Biochemist: What is the target, and where does the binder sit on it?

Structural biologist: It is a lipoyl-binding domain-containing protein from Bacillus taeanensis. The site covers several strands, neighbouring loops and a short helical stretch near the C-terminus. All structures and binding effects here are computed, with no experimental test.

Biochemist: The target sequence is MKQVIEALYSPCHGKVEEVYVKLGAYVYEWEKLFVIRTTEQIEEVSIGISGKISKLNIQKGDIVNPDMILAELEDDFVISGSD

The starting design, an 84-residue minibinder, is SFEEEVREILDGVEGFTLEPSETSKYPIQIVRELENGEKQRIYFSYDPVPSMNVVITNASEDTIRLGKAINAILRRYKRELLAQ

Backbone model:
């Protein structure tokens, strides 16, 4: 199986209130990665991927929109030895 | 199909509905409105360009469990595509 880079796109329009990860960090699926404040509510964002953060495009205070890439992850699911 | 498998999962839980989303990157969302008016959302894409992944906002134990079930379906479809 191949190594896959997965893009994490912003699901919403808002302002980044927190970033809990750093470039190069290893994260586990469903970990809280970011907090985005929208006009409706606070959104605590997690993703179903374990792997290394290979790109991190946001910091606290940034404005984000749908379709922006917030981060890229090296998806660990394709490691050999898993069925 | 992917949509049929997701619908079967949703038939097994209450309070979640499958809705189109406003973003092209996660065109489908699963939504639950809590009693206080807050919403929990699960976003996913099964198009390998740009990505096949699941994003959850405001996760709780039951939305993570649902997200894991959807993620397992996506992993099967991703494996099939990569094997071609």

Each step is compared with the parent sequence, the best design so far. What happens when the binder takes R41->V and K78->L together?

Structural biologist: The pair ranks worse. R41, on the binder's third strand, loses its salt bridge to target E40. On the second helix, leucine at 78 still rests against target F77 but cannot replace lysine's bridges to E6 and D75. Removing positive charge opposite these acids probably hurts, though the two effects cannot be separated.

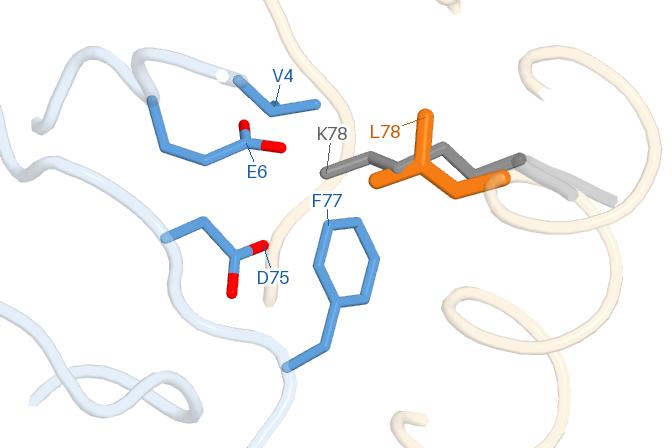
K78->L near target E6, D75 and F77, with the old side chain gray, the new one orange and target residues blue. The close-ups each come from a single predicted structure, whose polar contacts are dashed; the discussion ignores those that don't recur across predictions.

Biochemist: What about V55->M, on the binder's fourth strand?

Structural biologist: It scores level with the parent sequence. Valine lies against target L8 and I47; the longer methionine keeps I47 and exchanges L8 for P11 and V45. This hydrophobic patch seems to accept either shape, and valine stays.

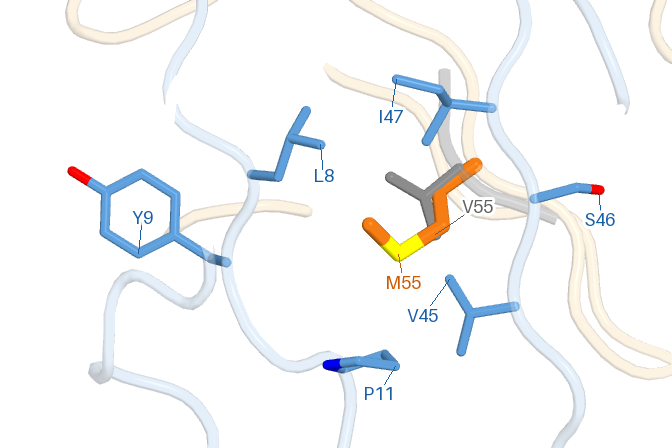
V55->M among target L8, P11, V45 and I47.

Biochemist: And V54->I next door?

Structural biologist: The ranking is essentially unchanged, so it is not kept. Both branched side chains meet target W30, and both residues make a backbone hydrogen bond with target G48. The extra carbon finds no new partner.

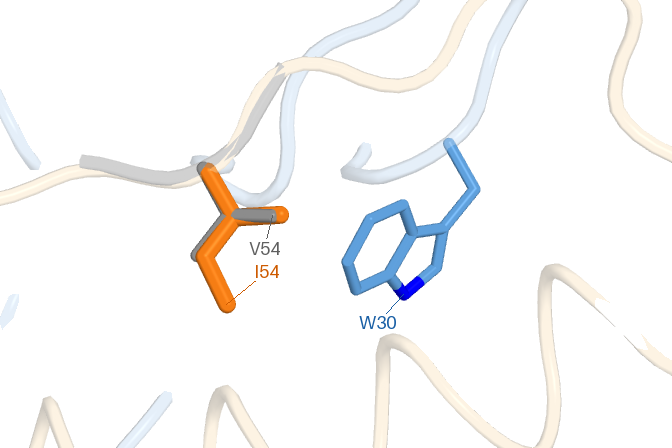
V54->I beside target W30.

Biochemist: How do K39->R and I56->P fare together?

Structural biologist: They bring a predicted loss. I56, on the fourth strand, covers target W30 and pairs its backbone with target S46. Proline, which has no amide hydrogen to donate, loses both interactions and only grazes E44. The binder shifts, dropping the hydrogen bonds from its M52 and N53 to target E6 and A7. Position 39, on the third strand, also loses its backbone bond to target Q41.

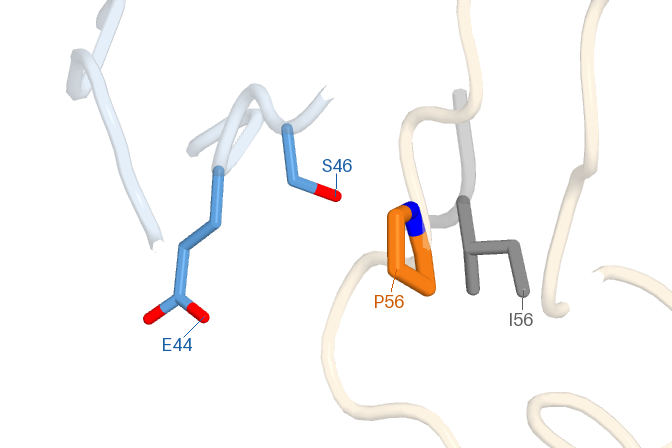
I56->P near target E44 and S46, with the old binder laid onto the new pose.

Biochemist: What does K39->R do alone?

Structural biologist: It scores about the same, and lysine stays. Arginine preserves both the positive charge and the backbone bond to target Q41. That points to the proline as the cause of the previous loss, probably through broken strand pairing.

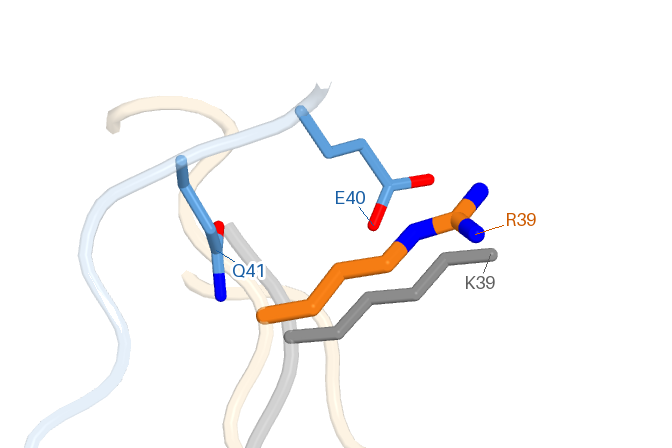
K39->R beside target E40 and Q41.

Biochemist: And R41->K, on the same strand?

Structural biologist: There is no clear predicted gain or loss. The shorter lysine only brushes target E40, where arginine forms a salt bridge. That particular bridge thus looks dispensable, at least while a positive charge remains nearby. Arginine is retained.

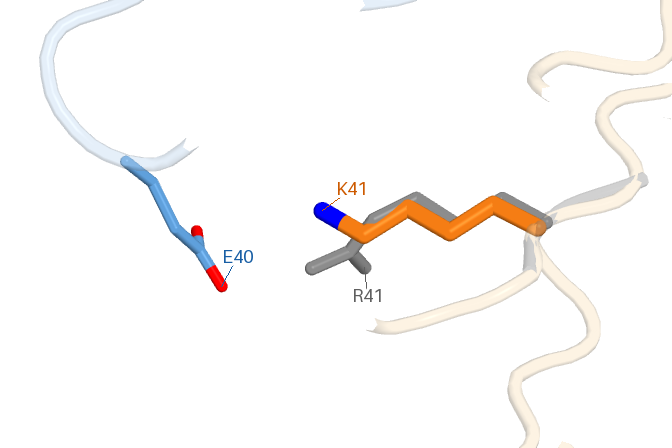
R41->K beside target E40.

Biochemist: Where does E38->V leave the design?

Structural biologist: It ranks better and becomes the parent sequence. Either side chain at this third-strand position hardly reaches target Q41. Elsewhere, binder K39 gains a salt bridge to target E40, and binder R75 a hydrogen bond to the backbone of target G48. Removing an acid may free the neighbouring lysine to engage the target, and valine also suits a strand.

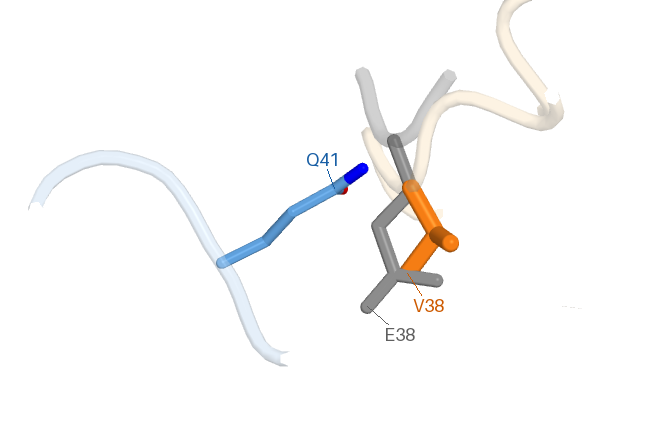
E38->V near target Q41.

Biochemist: What comes of R79->Y, on the binder's second helix?

Structural biologist: It ties with the parent sequence and is left behind. Tyrosine settles against target F77, which arginine only skims, but binder R75 loses its own contact with F77 and its bond to target G48. The changes may simply cancel.

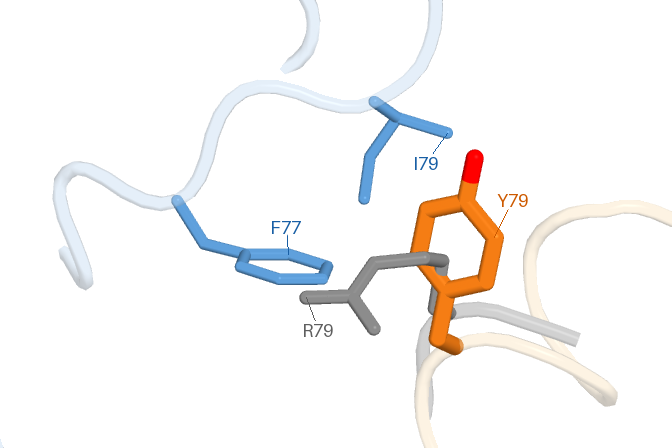
R79->Y near target F77 and I79.

Biochemist: How about T23->S with P50->K?

Structural biologist: That gives a predicted gain, and both carry forward. In a binder loop, serine keeps threonine's hydrogen bond to target D67 and lies against P11 instead of P66. Binder Y26 now reaches target P11 too. Position 50, on the fourth strand, has only glancing contact before and after. The loop may seat better, or the added charge may suit this acidic target, but neither substitution is tested alone.

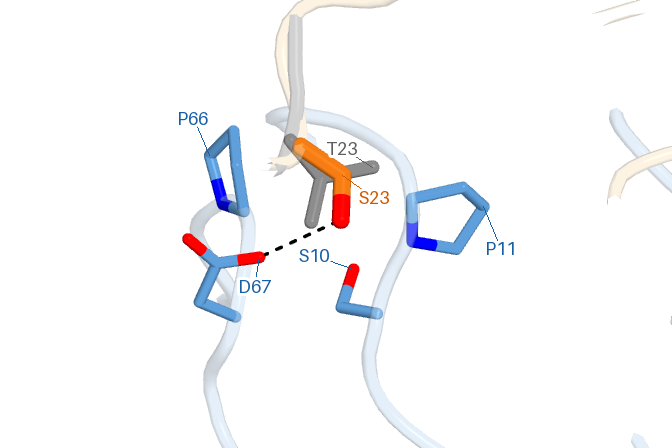
T23->S among target P11, P66 and D67.

Biochemist: And I56->V with A83->S?

Structural biologist: The pair ranks about equal, so neither is kept. Unlike proline, valine at 56 maintains the backbone pairing with target S46 and the contact with W30, which suggests that a smaller branched residue suffices. Position 83, at the end of the second helix, has no lasting target contact in either form.

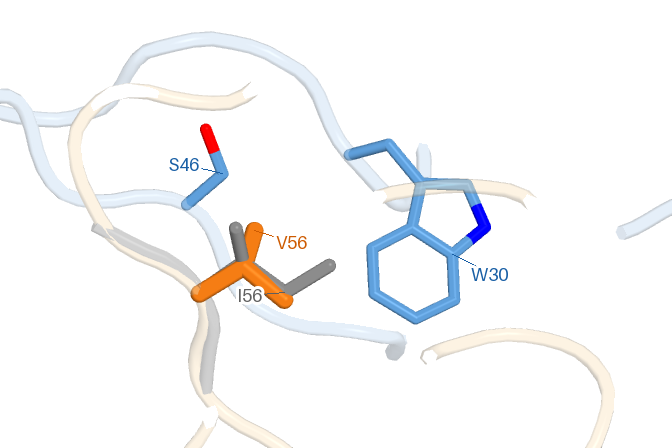
I56->V beside target W30 and S46.

Biochemist: What is the effect of A59->G?

Structural biologist: It scores much like the parent sequence. This binder loop alanine scarcely meets target S46, and glycine has no stable contact. Binder K78 and L82 pick up contact with target F77 without a net benefit, and alanine stays.

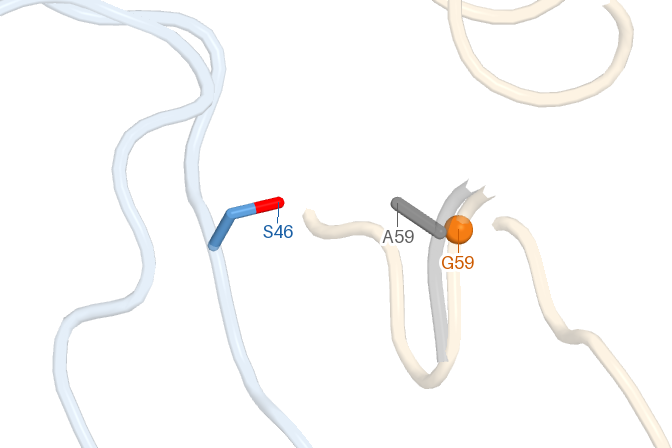
A59->G near target S46.

Biochemist: And its loop neighbour, with N58->Y?

Structural biologist: That scores below the parent sequence. Asparagine hydrogen-bonds to target E43 and to the backbone of I42 and E44. Tyrosine retains only the backbone-to-backbone bond with E44. A small amide apparently fits these closely spaced polar groups in a way that a bulky ring cannot.

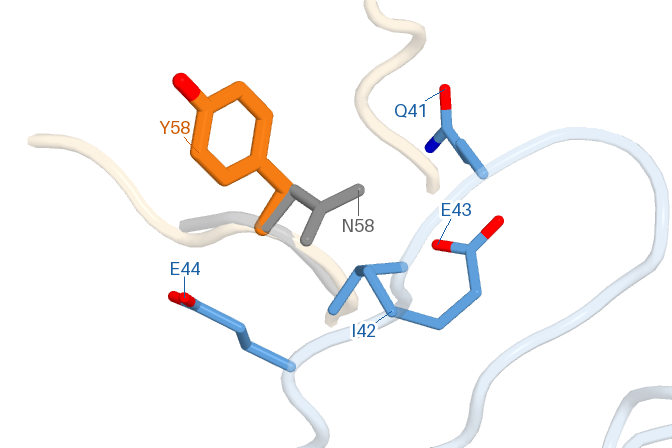
N58->Y beside target I42, E43 and E44.

Biochemist: What does I64->L do on the second helix?

Structural biologist: It scores above the parent sequence and replaces it. Both residues rest on target W30, so the contacts do not explain the difference. Leucine generally favors helices more than isoleucine does, which could contribute.

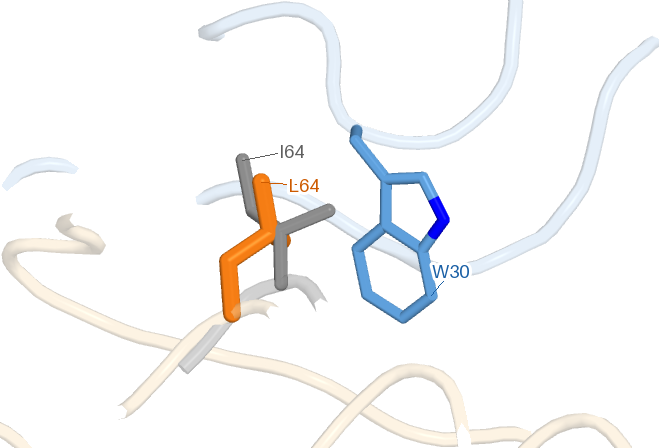
I64->L beside target W30.

Biochemist: How does the binder take E22->W and N53->F?

Structural biologist: It ranks worse. On the fourth strand, phenylalanine lies against target E6, I47, G48 and I49 but gives up asparagine's hydrogen bonds to E6 and the A7 backbone. In the loop, tryptophan at 22 makes less contact with target P66 than glutamate does, and binder S23 and S24 lose their bonds to target D67. Both regions shed hydrogen bonds, so either substitution could be responsible.

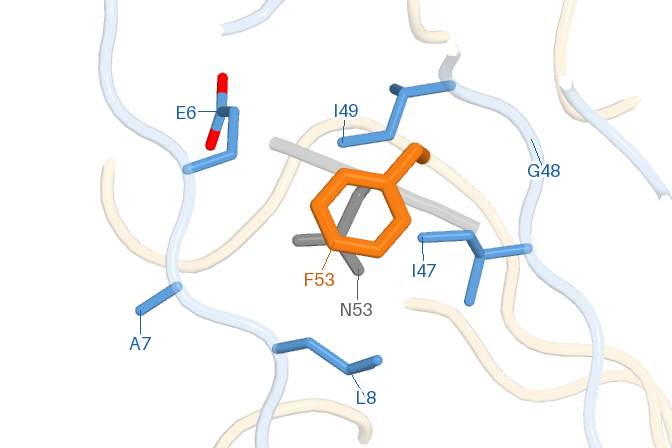
N53->F among target E6, A7, I47, G48 and I49.

Biochemist: What about S51->D, on the fourth strand?

Structural biologist: The result is a predicted loss. Serine makes only faint contact with target E6, A7 and Y9, whereas aspartate puts a negative charge close to E6. Binder M52 also loses its backbone bond to that glutamate. Repulsion is the likely reason, so even a marginal position can matter.

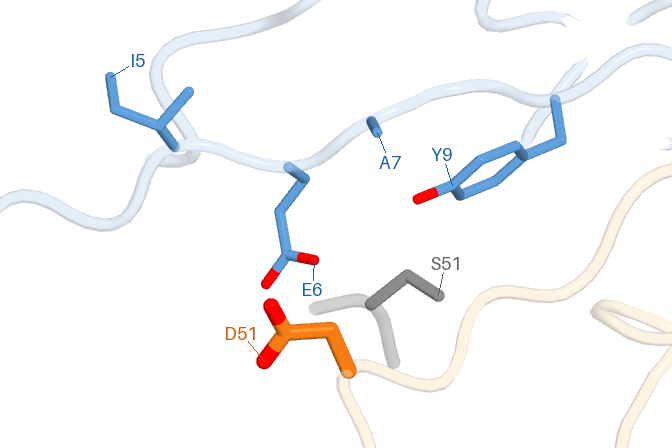
S51->D near target E6, A7 and Y9.

Biochemist: And K78->R with L82->Q, both on the second helix?

Structural biologist: They score far below the parent sequence. Arginine keeps the salt bridges to target E6 and D75 but loses lysine's contact with F77. Leucine at 82 sits against target V4, while polar glutamine only brushes V4 and I79. Weaker nonpolar packing is a plausible cause, though the share of each substitution is unknown.

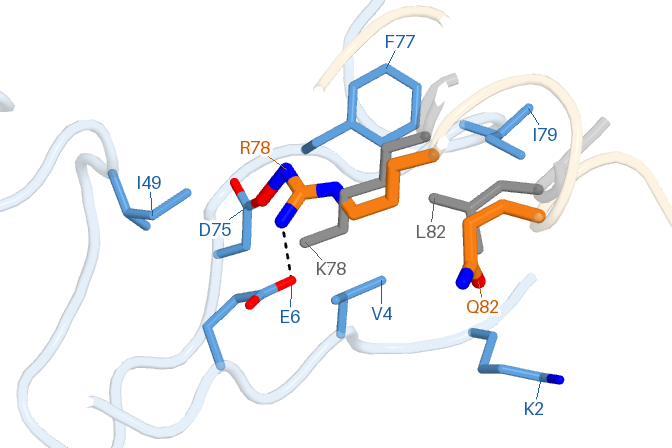
K78->R and L82->Q near target V4, E6, D75, F77 and I79.

Biochemist: How do K39->N and R41->E turn out?

Structural biologist: They produce a large predicted loss. In the parent sequence, binder K39 forms a salt bridge with target E40, and binder R41 with both E40 and E43. These all disappear, although asparagine keeps the backbone bond to target Q41, and the new glutamate lies close to E43. Lost attraction and added repulsion probably act together.

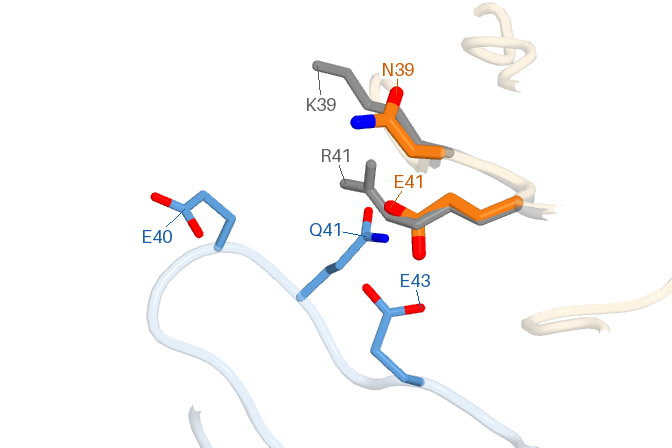
K39->N and R41->E beside target E40, Q41 and E43.

Biochemist: Which design is the best overall?

Structural biologist: The one carrying E38->V, T23->S, P50->K and I64->L. It ranks far better than the start, and its interface is predicted with confidence.

Its sequence is SFEEEVREILDGVEGFTLEPSESSKYPIQIVRELENGVKQRIYFSYDPVKSMNVVITNASEDTLRLGKAINAILRRYKRELLAQ

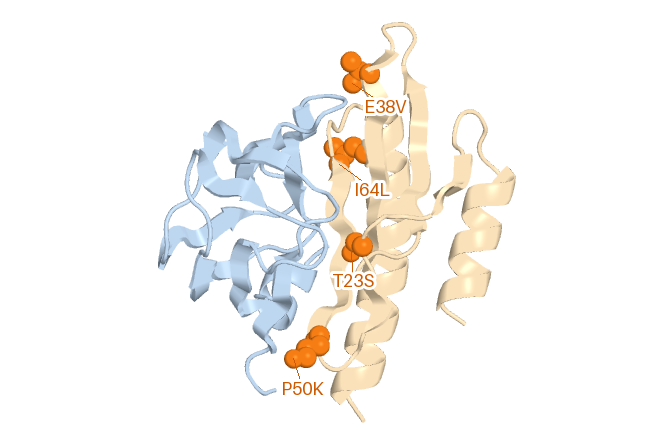
The whole final complex, with the target pale blue, the binder pale orange and side chains that differ from the start as orange spheres.

Biochemist: So what does this target want from a binder?

Structural biologist: The predictions favor a strand that pairs with the target's backbone, through binder V54, I56 and N58 opposite target G48, S46 and E44. Positions 54 to 56 suit hydrophobic side chains, with some latitude in size, against target W30, L8 and I47. Leucine at binder 64 also covers W30. Small hydrogen-bonding residues flank this stretch: asparagine at 58 and, less certainly, at 53.

Around that core, the models favor positive residues at binder 39 and 41, facing target E40 and E43, and valine over glutamate at 38. On the helix, lysine at 78 serves target E6, D75 and F77, and leucine at 82 meets V4, though both are tested only in paired substitutions. In the binder's loop, S23 hydrogen-bonds to target D67, while Y26 lies against target Y9 and P11.

The predictions argue against proline in the pairing strand, bulky rings in place of the asparagines, and acidic side chains close to the target's own, as at binder 41 and 51.